# Designing a nanobody against Pseudomonas shikimate kinase

The target is a Pseudomonas shikimate kinase, or possibly one domain of it. The site combines helices bearing hydrophobic and acidic side chains with neighbouring loops and the end of the chain. The binder is a 124-residue nanobody.

Target sequence: MRSSRIGIDGKDGAGKSTLARELSKALGLPCISLDSFLKKNLDEYVEQIDYPKLKTTLVNLNSYVVEGVCLHQVLQRIQLTTTANIYIRRVQHGIWSDENTLNIADPVEVILARERELANWFSTCPVTNLGLVEEVIRYHAEFRPHEHADVTFSVPVH

Starting nanobody: QVQLVESGGGLVQAGGSLRLSCAASGRTFSIKIVGWFRQAPGKEREFVAAINVSSGKTYYADSVKGRFTISRDNAKNTVYLQMNSLKPEDTAVYYCAARLRDSSGGYAYDFDYWGQGTQVTVSS

Backbone model:
């Protein structure tokens, strides 16, 4: 019996959880959020994941909709893959809002330096740690989820 | 909601100047940052300049420093991009974008509203 393992990938705040719940309902599949597996004692998103719990959950379900930040990096750690991939992005007037940060054409360290520089310009205090922003940028540079998805789902910026 | 409309684009000779305008309407009090981006044919969209509309603090991409000046007229809810010493490589569609005061995104280039763009063409 073939399993259906649908992955929904994208930047934090792009609408992944909303789409995942809608697909879960439409397809009759369990909906799994990577955020539900975060441990409290770690600083970085990918390192916060309770991998034993996540793996047990996904293997036991066999078929599911799973969504989260850095999705394929997380799934790689537990040697699981998806059968279909959706990348969700925010657009306005056909313009992908995050293109300058996430559709990386320069070396990733150049992108991160620009991000830090502008973040410091916006802030009243020095910004020394980009946190999840850096993880998401590095993930896109390495895994290029926006290029490898089976479907790109575009939502309007409001 | 916020709406942004760019104007002032056109054809200009190399070495010339243009001034672009970004007129904002709607909930304009909610805007904190206005930025300019550009996209040349076959190239990725790139950041050009930004201004904090309250403080007047400005930030420029290296490729335009010394040639472009961003400014604001808060009474008109308009941000300007004065482009001097124009080069053929400045040819692009120029977009303005706005970041709101209550934007919670941690990404520096994460702008909430975008205009439709204005064409700038610099002939050699």
């Amino acid at each position: 019996m073939r399993s259906s393992r649908i992955g929904i990938d994208g930047k934090d705040g792009a609408g992944k959880s909303t789409l995942a719940r809608e697909l879960s309902k439409a397809l009759g599949l369990p909906c799994i959020s990577l955020d539900s597996f975060l441990k409290k004692n770690l600083d970085e998103y990918v390192e916060q994941i309770d991998y034993p719990k996540l793996k047990t959950t996904l293997v036991n379900l066999n078929s599911y909709v799973v969504e989260g930040v850095c999705l394929h990096q997380v799934l790689q750690r537990i040697q699981l893959t998806t059968t279909a991939n959706i990348y969700i992005r925010r657009v306005q007037h056909g313009i992908w809002s995050d293109e300058n940060t996430l559709n990386i054409a320069d070396p990733v360290e150049v992108i991160l330096a620009r991000e830090r520089e502008l973040a410091n310009w916006f802030s009243t205090c020095p910004v020394t740690n980009l946190g999840l922003v850096e993880e998401v940028i590095r993930y896109h540079a390495e895994f290029r989820p926006h290029e490898h998805a089976d479907v790109t789902f575009s939502v309007p910026v409001h | 909601q916020v709406q942004l409309v760019e104007s002032g684009g056109g054809l200009v000779q190399a070495g010339g100047s243009l001034r672009l305008s970004c007129a904002a309407s709607g909930r304009t009090f909610s805007i904190k940052i206005v930025g300019w981006f550009r996209q040349a044919p076959g190239k990725e969209r790139e950041f050009v300049a930004a201004i904090n509309v309250s403080s007047g603090k400005t930030y420029y991409a290296d490729s335009v420093k010394g040639r472009f000046t961003i400014s604001r007229d808060n009474a008109k809810n308009t941000v300007y991009l004065q482009m001097n010493s124009l080069k053929p490589e400045d040819t692009a569609v120029y977009y303005c974008a706005a970041r709101l005061r209550d934007s919670s995104g941690g990404y520096a280039y994460d702008f909430d509203y975008w205009g439709q763009g204005t064409q700038v063409t610099v002939s050699s």

All structures and binding effects here are computed, and none is measured. Residues are numbered sequentially along each chain, without an antibody numbering scheme. Each design is compared with the reference, the best design so far, which is initially the starting nanobody.

## 1. D110S

What happens when CDR3's Asp110 becomes serine?

The mutation is predicted to be strongly beneficial. Aspartate forms salt bridges with the target's Lys11 and Arg90, but also sits near the like charge of its Asp98. Serine instead hydrogen-bonds to target Asp98 and Thr101, and the binder gains salt bridges from Asp112 to target Arg90 and from Arg45 to target Glu99. Relief of repulsion probably outweighs the lost pairings. This design becomes the reference.

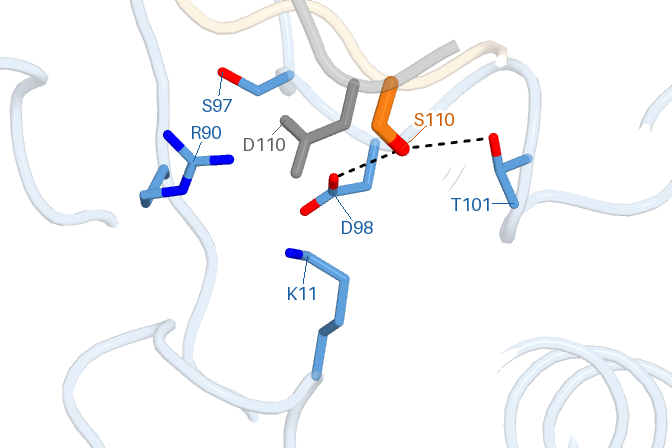
D110S with the old side chain in gray, the new one in orange, and target Lys11, Arg90, Ser97, Asp98 and Thr101 in blue. Throughout, dashed lines are the polar contacts of just the one model drawn; the text counts only contacts that most of the models share.

## 2. G106I and D112G

How does CDR3 fare with isoleucine at 106 and glycine at 112?

The pair is predicted to be very harmful and is dropped. Ile106, like the glycine before it, only grazes target Val133, while Gly112 cannot keep the salt bridge to target Arg90. That loss is a plausible cause, although neither mutation is tested alone.

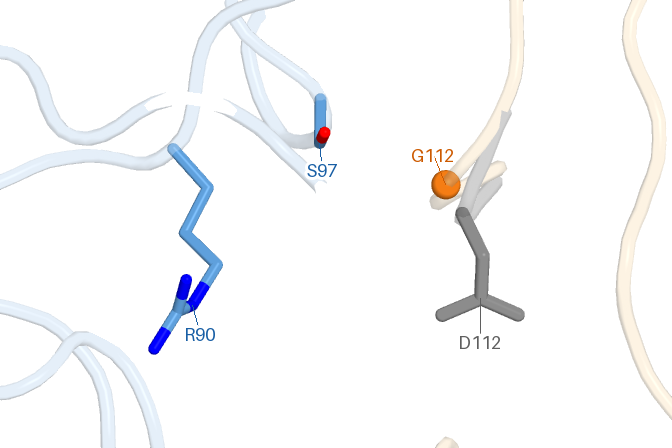
D112G beside target Arg90 and Ser97.

## 3. Y109W

What does a larger ring do at CDR3 position 109?

Tryptophan is predicted to be neutral, so the reference stands. Tyr109 rests on target Arg114 and Leu118, with its backbone bonded to Glu115. Tryptophan lies against all three and bonds to the Arg114 backbone instead, apparently an even trade.

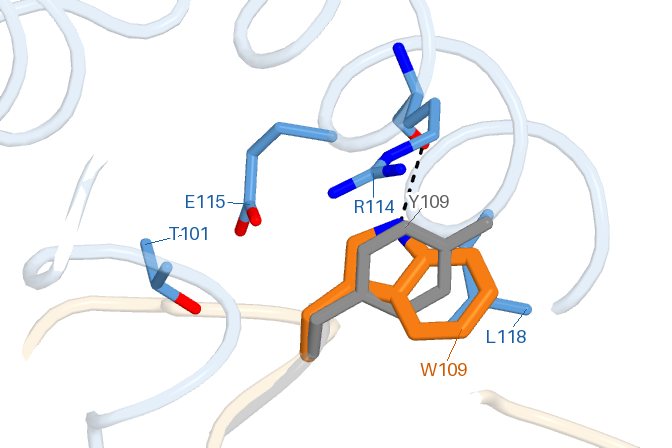
Y109W near target Thr101, Arg114, Glu115 and Leu118.

## 4. Y109F

And if the same tyrosine loses its hydroxyl?

This is predicted to be harmless, and the reference is unchanged. Phenylalanine also covers target Arg114, Glu115 and Leu118. Since three aromatics perform similarly, ring packing seems to matter more here than any particular hydrogen bond.

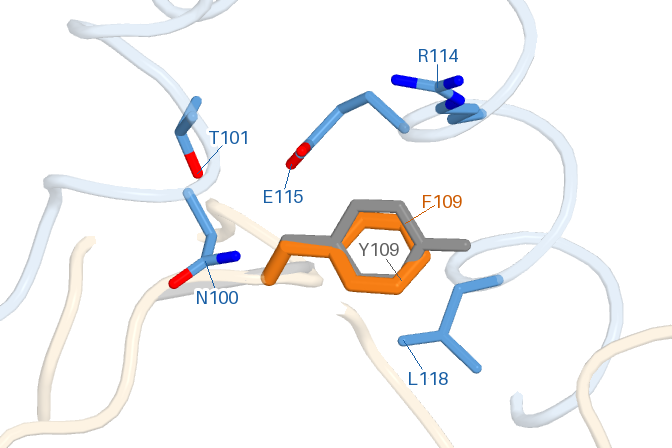
Y109F near target Asn100, Thr101, Arg114, Glu115 and Leu118.

## 5. Y107G

What follows from replacing CDR3's Tyr107 with glycine?

The mutation is predicted to be deleterious and is not kept. Tyrosine nestles among target Lys11, Asp12, Thr101, Val133 and Val136 and hydrogen-bonds to Asp12. Glycine makes only faint contacts, so the cost likely reflects losing the ring and its polar tip.

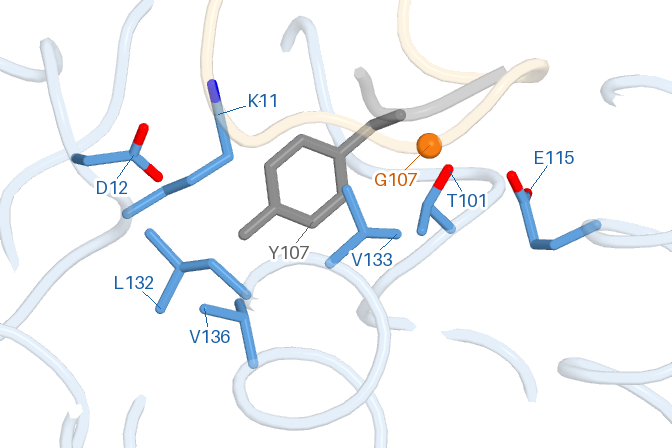
Y107G with target Lys11, Asp12, Thr101, Glu115, Leu132, Val133 and Val136.

## 6. F111L

Can leucine stand in for Phe111 in CDR3?

The swap is predicted to be severely harmful, and the reference holds. Phe111 only brushes target Ser97, yet the leucine design cannot be placed reliably on the target. Contacts do not explain this; the ring may support the loop's shape.

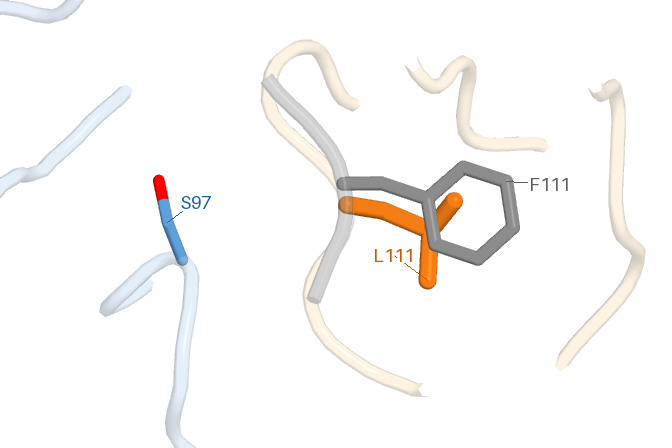
F111L beside target Ser97.

## 7. S110N and Y113F

What comes of asparagine at 110 and phenylalanine at 113, both in CDR3?

Together they are predicted to be strongly deleterious and are discarded. Asn110 lacks serine's hydrogen bonds to target Asp98 and Thr101. Phe113 still touches target His158, but loses tyrosine's bond to that residue's backbone and its packing on Val157. Either missing hydroxyl could be responsible.

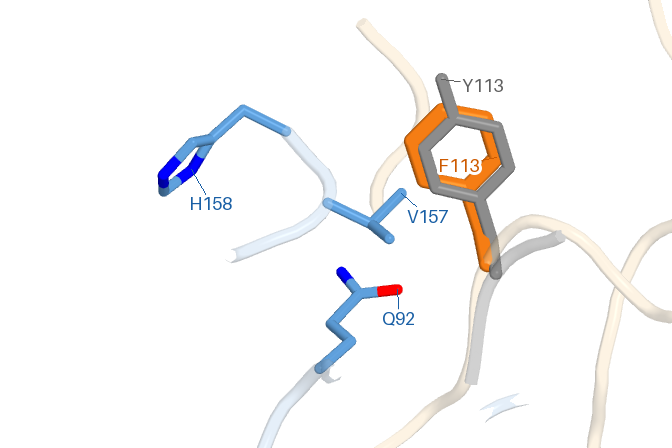
Y113F near target Gln92, Val157 and His158.

## 8. A108K

How does lysine do in place of CDR3's Ala108?

Lysine is predicted to be very harmful, leaving the reference in place. Alanine fits against target Leu118 and Ala119 while its backbone bonds to Glu115. With lysine, no dependable binding mode emerges, which suggests too little room for a long, charged side chain.

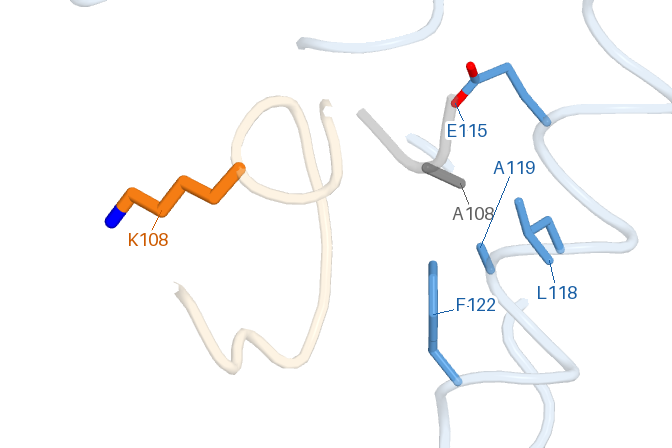
A108K laid onto the earlier design's pose, with target Glu115, Leu118, Ala119 and Phe122.

## 9. Y59E and F111Y

What if CDR2's Tyr59 becomes glutamate and CDR3's Phe111 becomes tyrosine?

The combination is predicted to be highly deleterious and is set aside. Tyr59 lies against target Glu117, Leu118 and Trp121 and hydrogen-bonds to Glu117, whereas Phe111 hardly reaches the target. The new complex is too uncertain to read. Glutamate would remove a ring and bring like charges together, but Tyr111 may share the blame.

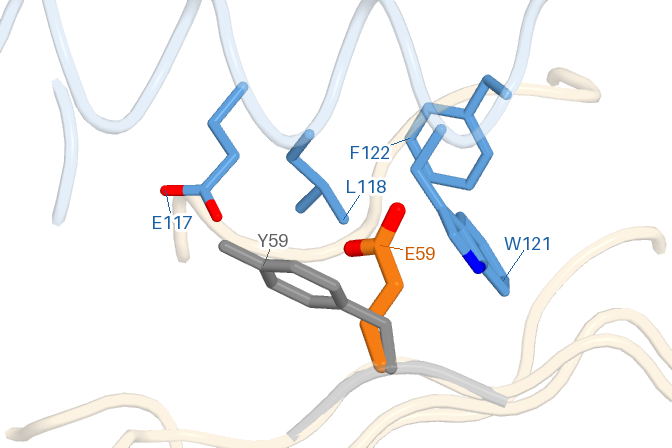
Y59E laid onto the earlier design's pose, with target Glu117, Leu118, Trp121 and Phe122.

## 10. K32D

What is the effect of reversing the charge at CDR1 position 32?

The reversal is predicted to be helpful. Lys32 just skims target Phe122, and aspartate has no lasting target contact, so local contacts do not explain the gain. Elsewhere, binder Asp112 picks up a hydrogen bond to target Ser97 and packing against Val157. This design, carrying D110S and K32D, is the new reference.

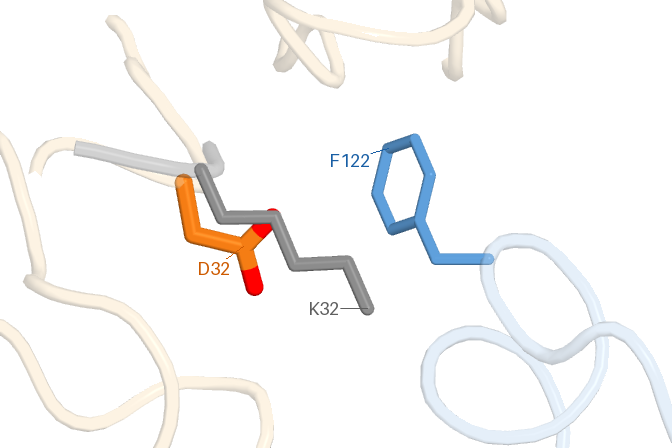
K32D near target Phe122.

## 11. A108D and F111Y

How does CDR3 respond to aspartate at 108 with tyrosine at 111?

This design is predicted to be strongly deleterious and is not retained. In the reference, Ala108 sits against target Leu118 and Ala119, and the Phe111 backbone bonds to target Ser97. The variant finds no convincing placement. Aspartate might crowd the helix and repel target Glu115, but the effect of Tyr111 cannot be separated out.

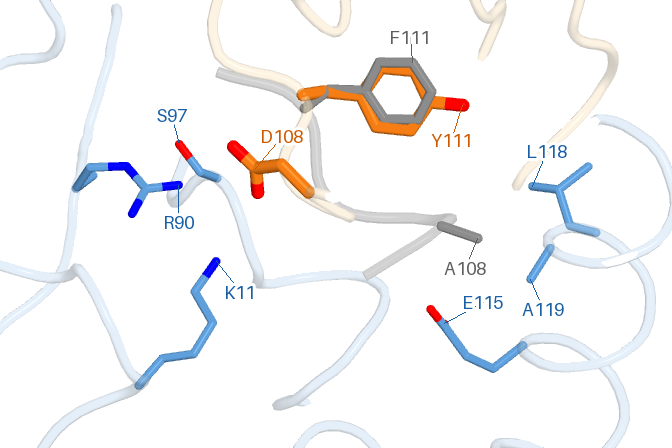
A108D and F111Y laid onto the earlier design's pose, with target Lys11, Arg90, Ser97, Glu115, Leu118 and Ala119.

## 12. Y107F

What happens when CDR3's Tyr107 becomes phenylalanine?

The change is predicted to be very harmful, so tyrosine stays. Phenylalanine touches more target residues, adding Asp98, Thr101, Leu102 and Ile137, but loses Asp12 and its hydrogen bond. Glycine lacks that bond too, suggesting that the hydroxyl anchors the loop. The contacts leave unclear why phenylalanine costs more than glycine.

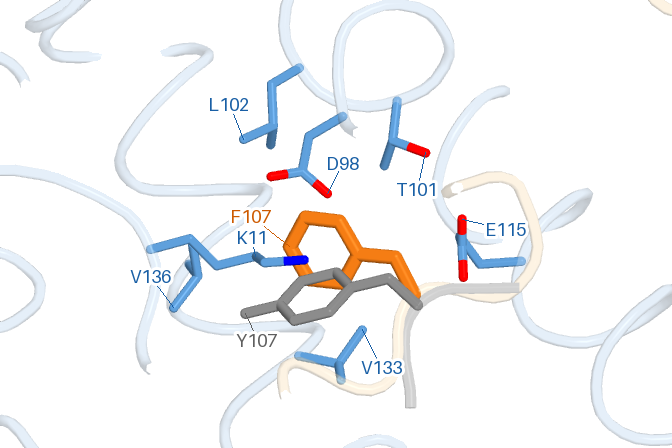
Y107F with target Lys11, Asp98, Thr101, Leu102, Glu115, Val133 and Val136.

## 13. N52Y

What does tyrosine do in place of CDR2's Asn52?

It is predicted to be severely deleterious, and the reference remains. Asparagine rests on target Phe122, whereas the tyrosine design yields no trustworthy complex. Although aromatic rings can stack, this one may be too bulky for the space.

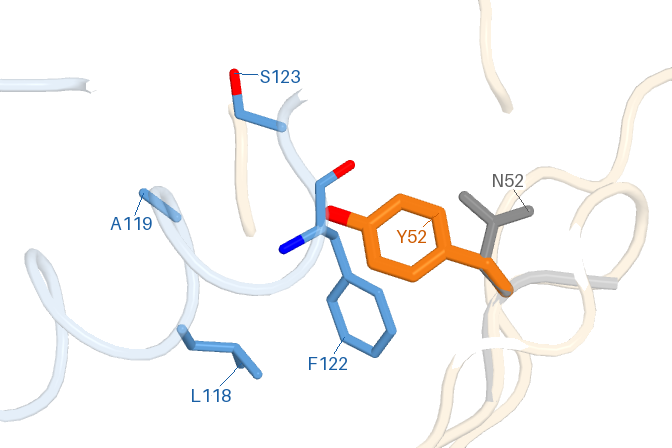
N52Y laid onto the earlier design's pose, with target Leu118, Ala119, Phe122 and Ser123.

## 14. K57R

Can arginine replace Lys57 in CDR2?

Despite keeping the charge, the mutation is predicted to be very harmful and is dropped. Lysine lies along target Trp121 and Phe122 and bonds to the Trp121 backbone. The arginine design's position is unresolved, perhaps because its broad, flat tip cannot copy that geometry.

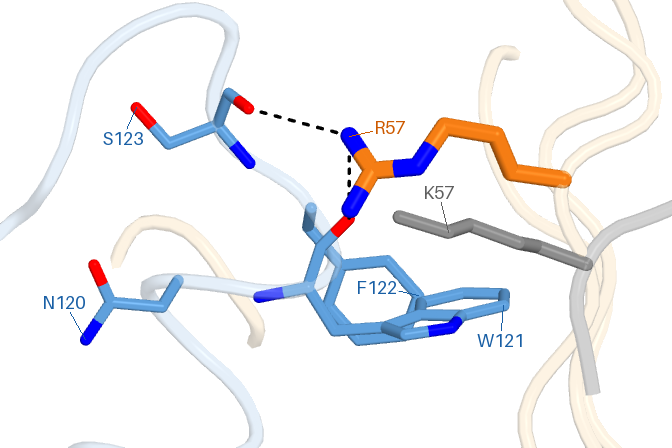
K57R near target Asn120, Trp121, Phe122 and Ser123.

## 15. S55G and D102E

What results from glycine at CDR2 position 55 and glutamate at CDR3 position 102?

The pair is predicted to be beneficial and joins the reference. Neither position holds a steady target contact before or after, though framework Glu44 gains a hydrogen bond to the backbone of target Ala105. The effect may be indirect, through loop shape, and cannot be assigned to either mutation.

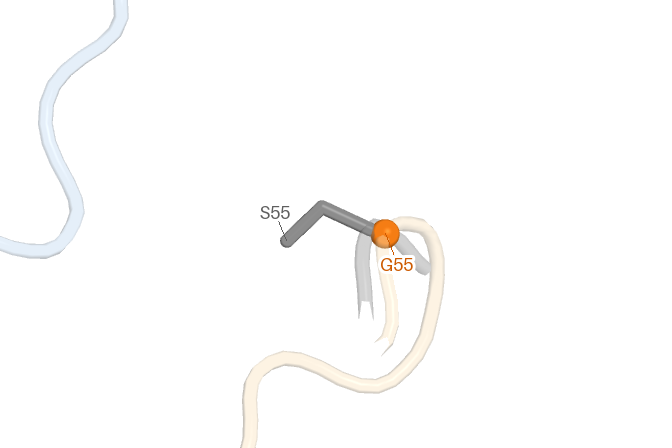
S55G, with no target residue close enough to be drawn.

## What this target wants from a binder

The best design carries K32D, S55G, D102E and D110S. It is predicted to be a large improvement on the start, with a confidently modelled interface.

Final nanobody: QVQLVESGGGLVQAGGSLRLSCAASGRTFSIDIVGWFRQAPGKEREFVAAINVSGGKTYYADSVKGRFTISRDNAKNTVYLQMNSLKPEDTAVYYCAARLRESSGGYAYSFDYWGQGTQVTVSS

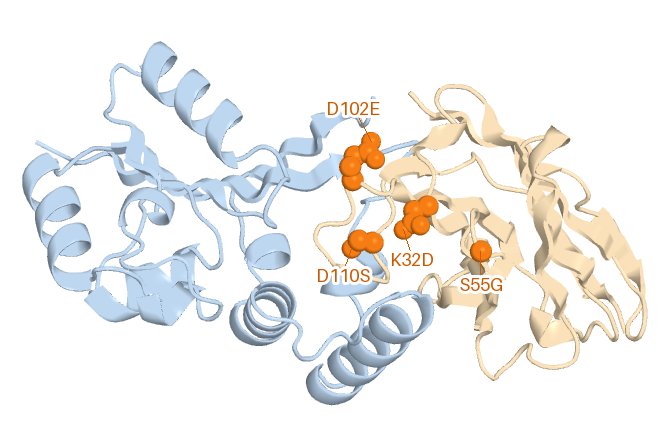
The final complex, with the target in pale blue, the binder in pale orange and side chains that differ from the start as orange spheres.

The predictions favor an interface centred on CDR3: tyrosine at 107 to reach target Asp12, small alanine at 108 against the helix, an aromatic at 109 over target Leu118, serine at 110 beside target Asp98, and phenylalanine at 111. Asp112 pairs with target Arg90 and Tyr113 bonds to the target's last residue, though both are tested only in double mutants.

In CDR2, the predictions favor keeping Asn52, Lys57 and, less certainly, Tyr59 around target Trp121 and Phe122. Framework Arg45 grips target Glu99 and Asn100, and Trp114 bonds to target Gln92 and His93, but neither binder position is varied. Away from direct contact, Asp32 and the Gly55/Glu102 pair are favored.

The modelled results argue against an acid at 110, added bulk or charge at 108, a large ring at 52, and even the conservative-looking swaps Y107F, F111L and K57R.